Scientist: The target is the iron transporter FeoA from Endozoicomonas: MTVTLGDLQTGEKAQVSAFKKAGSAYRRKLLAMGLTPGTCFTVCRVAPLGDPIQLQVRGFQLSLRRHEAAAVEVTRL

The starting design is an antibody Fv: VH: QVQLQESGPGLVKPSETLSLTCTVSGFIEDDALWHWVRQAPGKGLEWLGVILFAGNTVYNTPFTSRLTISVDTSKNQFSLKLSSVTAADTAVYYCAREYVTALDHWGQGTLVTVSS VL: EIVLTQSPDFQSVTPKEKVTITCRASQSVDFQLHWYQQKPDQSPKLLIKHISQSMSGIPSRFSGSGSGTDFTLTINSLEAEDAATYYCQQAEQFPQTFGQGTKLEIK

In silico complex, binder last:
């Protein structure tokens, strides 16, 4: 059972471990935003409906859709 | 094995544009990032910037107005242009690969001297 | 921007001695702290990534430790070939930054 970015709550820190194969359509977008394997981030805000999810990563903020976040496998820190 | 090699002119006149190319050979992971780092003579390492996938770039703050990093994926090359150079830009310039956040492969480095 | 401060700036050491180099970050860098060795006229070489993970081929006398903001590179039983400048580097945030370097010389 793998933890995804979509499973995280506001305030949690995690490290990107891999991308799910089923989410390969989003992989280029996620890499282009700086979410590369090994990168650490903090979940800053999860909107009331669970979408979008705001992260602090590498010194900047980015927003993900719920289905994008579900494609990112992570390790909680 | 990945290998990186810097190329470009070693002498640049003040106020002109410094232009370098890094050629990448060997196996290339599609989730690696490509950086430029420089080192003035006798000084420490200074991070310049990184090119992300899809051509997005992040530059160190002092260089945002003068630095352009670009990629030519068909040639496995990425380039640095630094405009309006002064003597303070004299340094050895390195290209480097980031994989899983660490700079695990570095080019040989090329000295660029800014002089009249 | 995250500032990394190394200590000492310079140390003259005798072979076989234990050497400790520290790196202090101005804010937490989580696990994104790496160590590089640079010998004269050479490119930097990655020694240790993510605080304590030694790269393949690095002698076992090199080790890293620390957490959060305080990190240490240790060389147990220094060899003559270890004379170099050592840099810590954080990859937690862009811009990435390096410590100012620690130069080790052999007595």
């Amino acid at each position: 059972m793998t933890v995804t970015l979509g499973d995280l709550q506001t305030g949690e820190k995690a490290q990107v471990s891999a991308f799910k194969k089923a989410g390969s359509a989003y992989r280029r977008k996620l890499l282009a935003m700086g979410l590369t394997p090994g990168t650490c981030f903090t979940v800053c805000r999860v909107a009331p409906l669970g979408d979008p999810i705001q992260l602090q990563v590498r010194g900047f903020q980015l927003s993900l859709r719920r289905h994008e976040a579900a494609a990112v496998e992570v390790t909680r820190l | 094995q990945v290998q990186l090699q810097e190329s470009g002119p070693g002498l640049v006149k003040p106020s002109e544009t410094l232009s370098l190319t890094c050629t990448v050979s060997g196996f290339i992971e599609d989730d690696a990032l490509w950086h430029w780092v420089r080192q003035a003579p006798g000084k420490g390492l200074e991070w310049l910037g990184v090119i992300l996938f899809a051509g997005n770039t992040v530059y160190n703050t002092p260089f945002t107005s003068r630095l352009t990093i670009s990629v030519d994926t068909s040639k496995n090359q990425f380039s640095l242009k630094l405009s309006s150079v002064t003597a303070a830009d004299t340094a050895v310039y390195y290209c480097a690969r980031e994989y899983v956040t660490a700079l695990d492969h570095w080019g040989q480095g090329t000295l660029v001297t800014v002089s009249s | 921007e995250i500032v990394l401060t190394q200590s000492p700036d310079f140390q003259s050491v005798t072979p076989k001695e234990k050497v400790t180099i520290t790196c202090r970050a101005s804010q937490s860098v989580d696990f994104q702290l790496h160590w590089y060795q640079q010998k004269p006229d050479q490119s930097p070489k990655l020694l240790i990534k993510h605080i304590s993970q030694s790269m393949s081929g690095i002698p076992s006398r090199f080790s890293g430790s620390g957490s959060g903001t305080d990190f240490t590179l240790t060389i147990n039983s220094l060899e003559a070939e270890d004379a170099a400048t050592y840099y810590c580097q954080q990859a937690e945030q862009f811009p990435q930054t390096f410590g100012q370097g620690t130069k080790l010389e052999i007595k």

How does it sit?

Colleague: Numbering runs sequentially along each chain, with H: for heavy, L: for light and no prefix for the target. The heavy chain meets helical Arg27, Leu31 and Ala32 and the stretch from Thr36 to Gly38. The light chain reaches Lys13, Cys40 and Leu77, and both chains contact Arg58 in a loop. All structures and binding changes here are computed, not measured.

Scientist: L:Asp30 in CDR-L1 forms a salt bridge with Lys13. Give me a call on L:D30Q: keep, cut, or indifferent?

Colleague: Indifferent; predicted binding is flat, so aspartate stays. Glutamine only grazes Lys13, Cys40 and Leu77, while H:Phe53 gains contact with Ala32 and L:Phe94 with Phe60. The salt bridge seems dispensable.

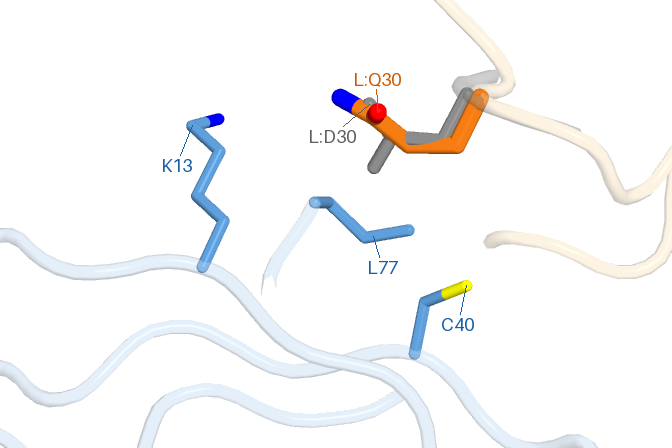
L:D30Q beside Lys13, Cys40 and Leu77, with the old side chain gray, the new orange and target residues blue. Dashes in these pictures mark polar contacts in a single prediction; only those that persist from model to model count as bonds in the text.

Scientist: Nearby L:Ser28 has no stable target contact. What happens to binding in the L:S28K mutant?

Colleague: It likely goes down. No reliable pose emerges, so repulsion from Lys13 is only a guess.

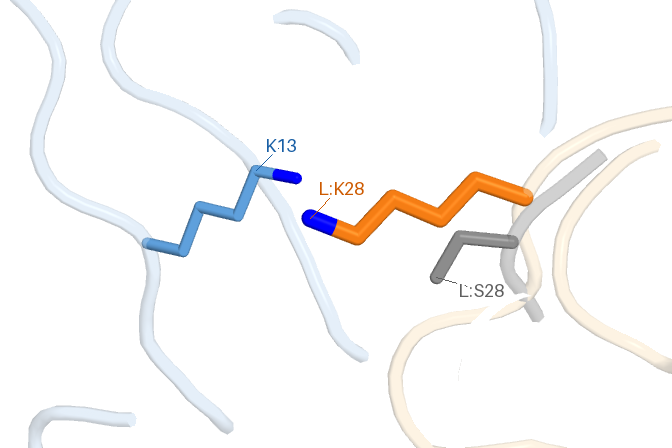
L:S28K shown with Lys13.

Scientist: H:Glu98 in CDR-H3 makes a salt bridge with Arg58. Is H:E98D enhancing, neutral, or detrimental?

Colleague: Strongly detrimental, by prediction, and the complex becomes uncertain. Aspartate keeps the charge but is one carbon shorter, so reach probably matters.

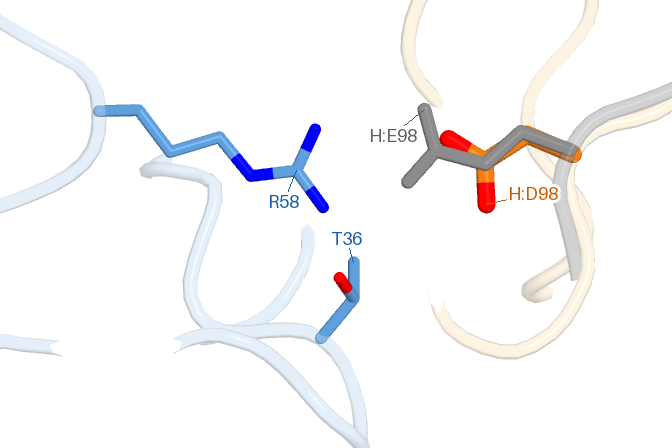
H:E98D laid onto the earlier design's pose, with Thr36 and Arg58.

Scientist: H:Asp30 in CDR-H1 pairs with Arg27. Does H:D30Y reduce binding?

Colleague: Yes, it is predicted to. Tyrosine cannot be placed with confidence, but losing the negative charge opposite Arg27 is a plausible cause.

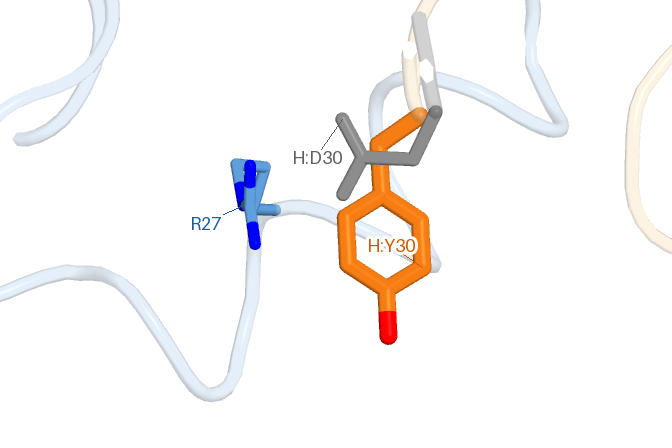
H:D30Y shown with Arg27.

Scientist: L:Gln93 in CDR-L3 rests against Arg58 and Gly59. Your call on L:Q93S?

Colleague: Indifferent; modelled binding is flat. Serine hardly reaches either residue, and H:Phe53 picks up Ala32. Glutamine's packing here may contribute little.

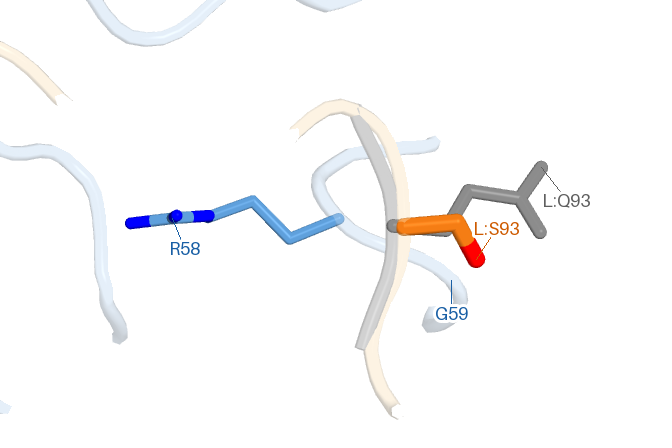
L:Q93S beside Arg58 and Gly59.

Scientist: L:Phe94 lies against Arg58, and their backbones share a hydrogen bond. What happens with L:F94L?

Colleague: Binding likely stays put. Leucine preserves both interactions, suggesting that an aromatic ring is optional.

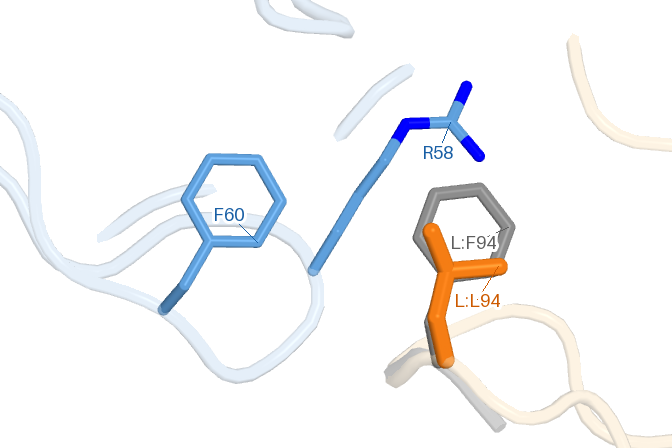
L:F94L beside Arg58 and Phe60.

Scientist: Back to L:Asp30, the partner of Lys13. How would you classify L:D30L?

Colleague: Enhancing, in the prediction, making this the best design so far. Leucine trades the salt bridge for packing against Cys40 on a strand. Since removing the charge with glutamine changes little, the nonpolar contact probably supplies the gain.

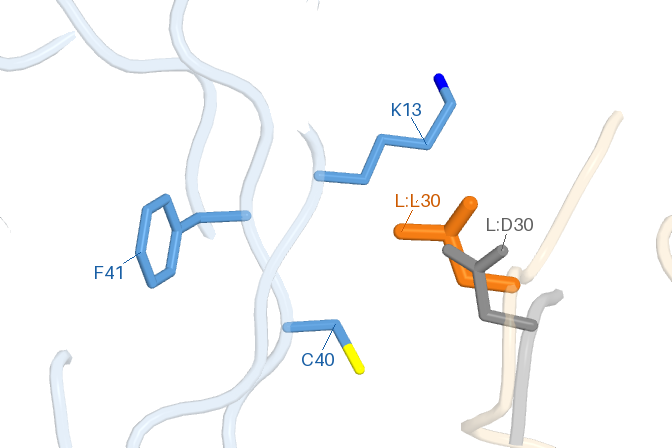
L:D30L with Lys13, Cys40 and Phe41.

Scientist: On that background, L:Phe94 retains its packing and backbone bond with Arg58. Does L:F94Y reduce binding?

Colleague: Yes, computed binding falls. Tyrosine keeps both and adds a hydrogen bond to Arg58, so the contacts don't explain the loss. Taking its hydroxyl out of water may cost more than the bond repays.

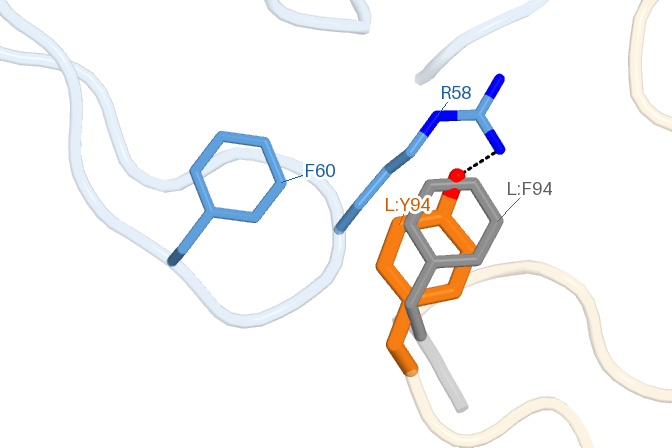
L:F94Y beside Arg58 and Phe60.

Scientist: Take L:Gln93 again, against Arg58 and Gly59. Keep, cut, or indifferent for L:Q93T?

Colleague: Indifferent; expected binding is level, so glutamine stays. Threonine touches Arg58 and hydrogen-bonds to the backbone of both residues. As with serine, the position appears tolerant.

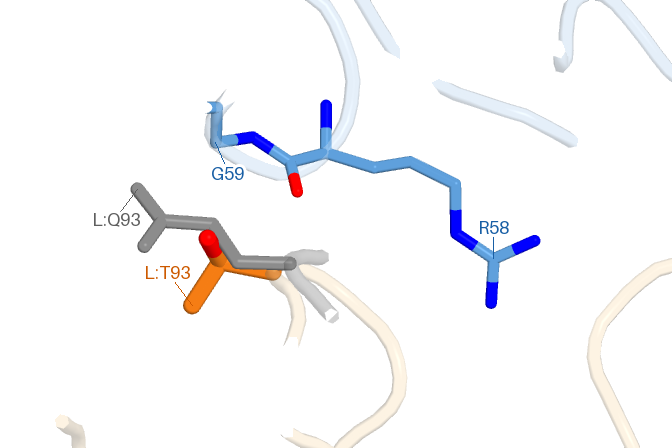
L:Q93T beside Arg58 and Gly59.

Scientist: H:Ala54 in CDR-H2 makes no consistent contact. What happens with H:A54D?

Colleague: Binding likely stays put, and alanine remains. Aspartate forms a salt bridge with Arg28 and meets Ala32, perhaps just offsetting the cost of shedding water from the charges.

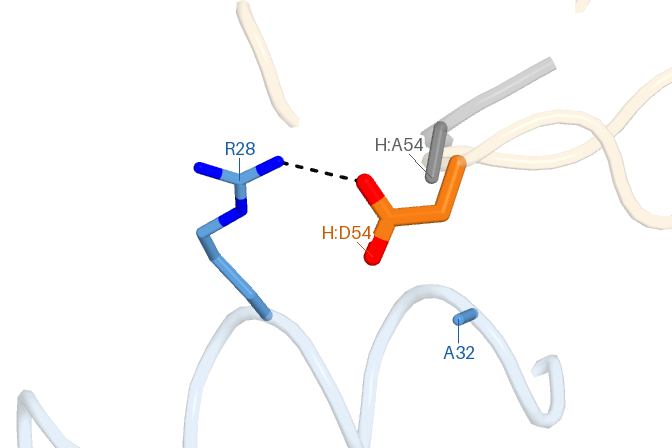
H:A54D beside Arg28 and Ala32.

Scientist: Classify L:F94R, which replaces the phenylalanine lying against Arg58.

Colleague: Detrimental to predicted affinity. The backbone bond and packing survive, but a positive charge now sits close to Arg58, and repulsion is the likely problem. Elsewhere, L:Phe31 gains Gln15 and L:Gln93 loses Gly59.

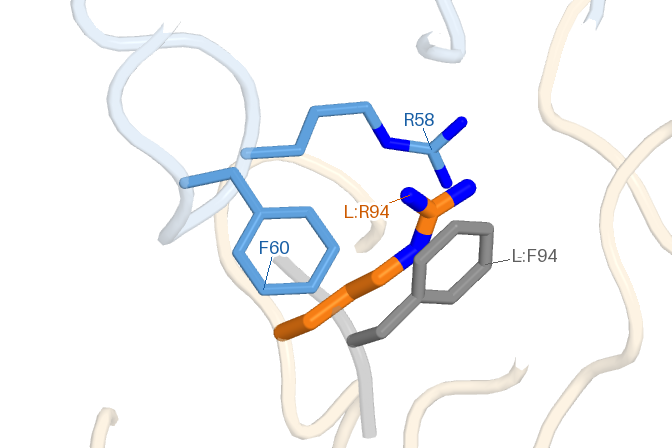
L:F94R beside Arg58 and Phe60.

Scientist: L:Leu30 leans on Cys40 in the best design so far. Does L:L30I reduce binding?

Colleague: Yes, the predicted drop is large, so leucine stays. There is no trustworthy pose to inspect. Isoleucine is similarly nonpolar but branches nearer the backbone, which may not suit this loop.

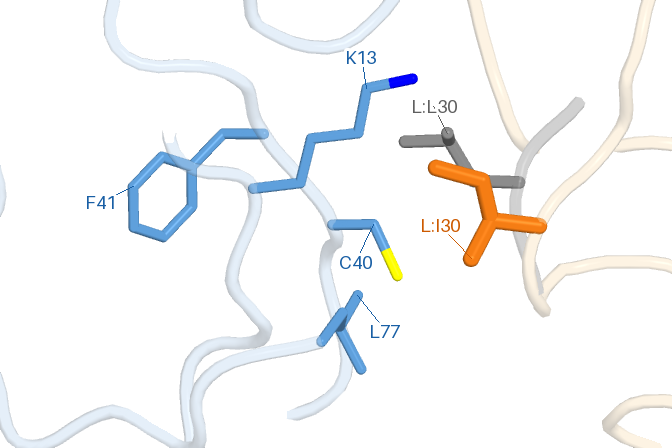
L:L30I with Lys13, Cys40, Phe41 and Leu77.

Scientist: Next door, L:Phe31 contacts Leu77. Give me a call on L:F31I.

Colleague: Keep; predicted binding improves greatly, and this becomes the best design so far. Isoleucine touches both Leu77 and Cys40, while L:Leu30 gives up Cys40. A compact, branched side chain may fit this patch better than a flat ring.

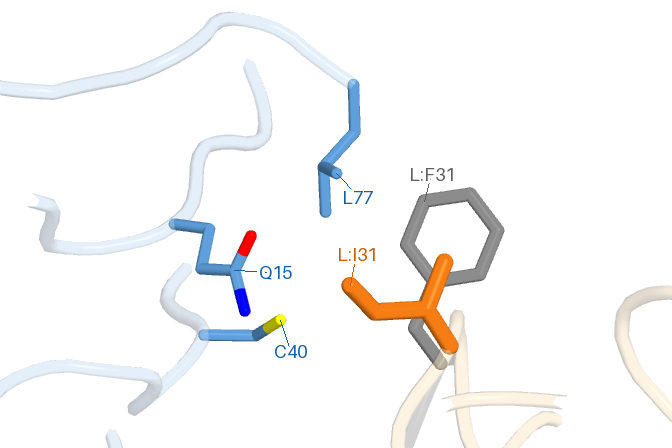
L:F31I with Gln15, Cys40 and Leu77.

Scientist: H:Val100 in CDR-H3 only brushes Pro37 and Gly38. What happens when H:V100W is added?

Colleague: Binding likely goes up, so it is carried forward too. Tryptophan settles against Pro37 and Gly38 and extends to Ser17. Its broad ring probably covers surface that valine is too small to reach.

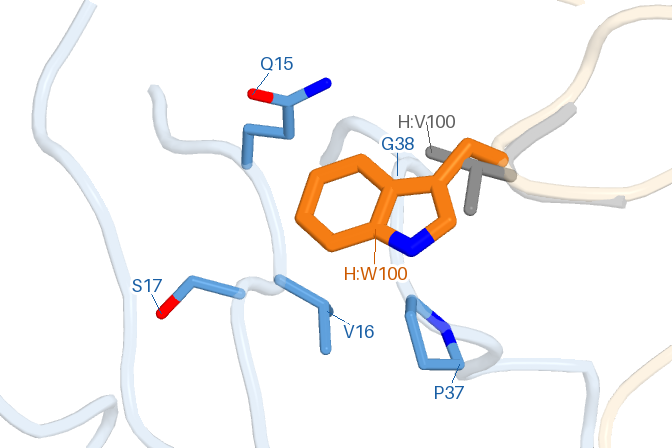
H:V100W with Ser17, Pro37 and Gly38.

Scientist: In that design, H:Asp31 in CDR-H1 sits against Leu31 and Pro37. Is H:D31E enhancing, neutral, or detrimental?

Colleague: Neutral, as modelled. Glutamate keeps those contacts and adds packing and a salt bridge with Arg27. That arginine already pairs with H:Asp30, so another acidic partner may add little.

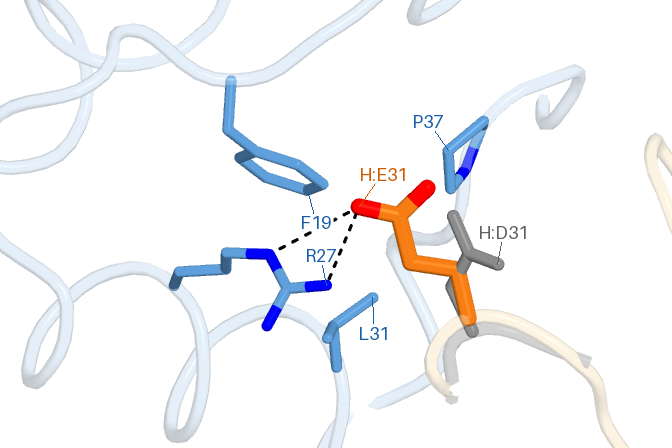
H:D31E with Arg27, Leu31 and Pro37.

Scientist: H:Glu29, in the same loop, has no lasting contact with FeoA. Does H:E29S reduce binding?

Colleague: No, predicted binding holds. Serine doesn't engage the target either, which probably explains why the charge makes little difference.

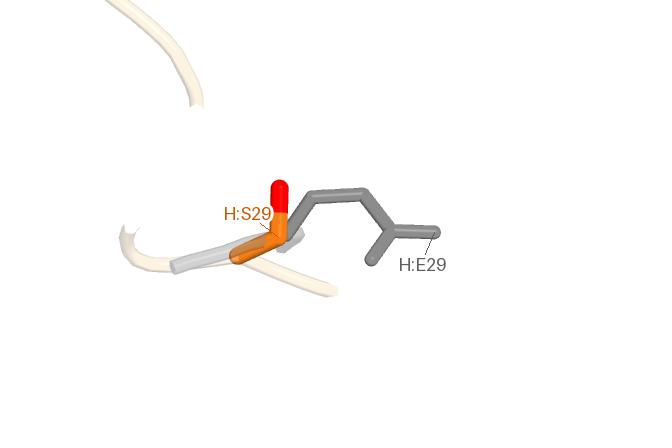
H:E29S, with no target residue near enough to draw.

Scientist: H:Thr101 in CDR-H3 rests on Gly38. Keep, cut, or indifferent for H:T101N?

Colleague: Indifferent; computed binding is flat, so threonine stays. Asparagine retains Gly38 and adds packing and a hydrogen bond with Thr39. H:Trp100 gains Gln15 while L:Phe94 loses Phe60, so the changes may cancel.

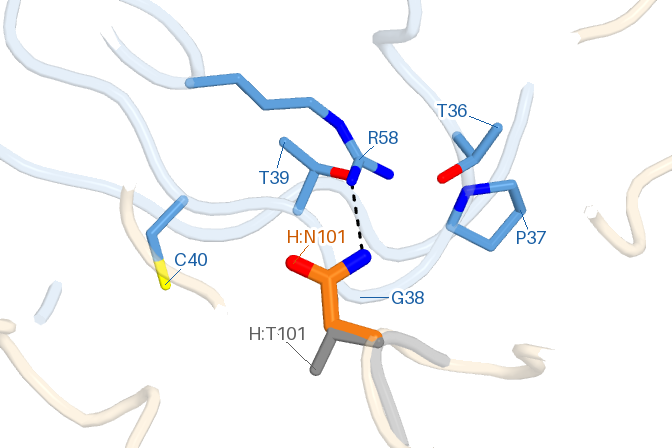
H:T101N with Gly38, Thr39 and surrounding target residues.

Scientist: Which design is best overall?

Colleague: The one carrying L:D30L, L:F31I and H:V100W, predicted to bind far better than the start, with a confidently modelled interface: VH: QVQLQESGPGLVKPSETLSLTCTVSGFIEDDALWHWVRQAPGKGLEWLGVILFAGNTVYNTPFTSRLTISVDTSKNQFSLKLSSVTAADTAVYYCAREYWTALDHWGQGTLVTVSS VL: EIVLTQSPDFQSVTPKEKVTITCRASQSVLIQLHWYQQKPDQSPKLLIKHISQSMSGIPSRFSGSGSGTDFTLTINSLEAEDAATYYCQQAEQFPQTFGQGTKLEIK

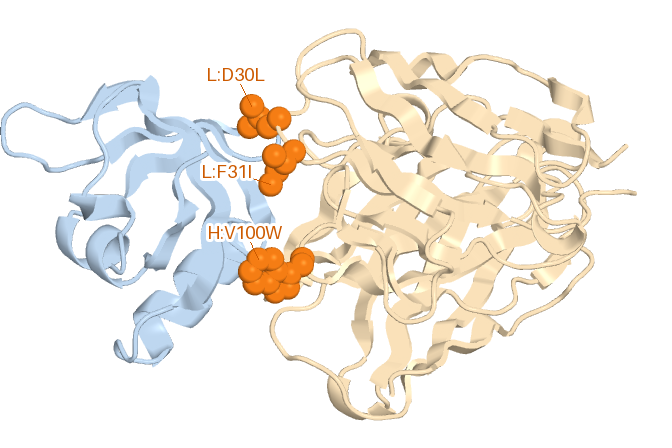
The final complex, with the target pale blue, the binder pale orange and side chains that differ from the start as orange spheres.

Scientist: So what does this target want from a binder?

Colleague: The predictions favor well-shaped nonpolar side chains: L:Ile31 against Cys40 and Leu77, a large ring at H:100 over Ser17, Pro37 and Gly38, and leucine at L:30, which ends up against Lys13. They also favor keeping acids opposite the arginines, with H:Asp30 at Arg27 and the full length of H:Glu98 at Arg58. At L:94, where the backbone bonds to Arg58, nonpolar phenylalanine or leucine serves, while L:93 accepts smaller polar residues.

They argue against shortening H:Glu98, replacing H:Asp30 with tyrosine, and putting isoleucine at L:30, lysine at L:28, or tyrosine or arginine at L:94. The added hydrogen bonds and salt bridges bring no clear predicted benefit; the gains appear to come from nonpolar packing that fits the surface.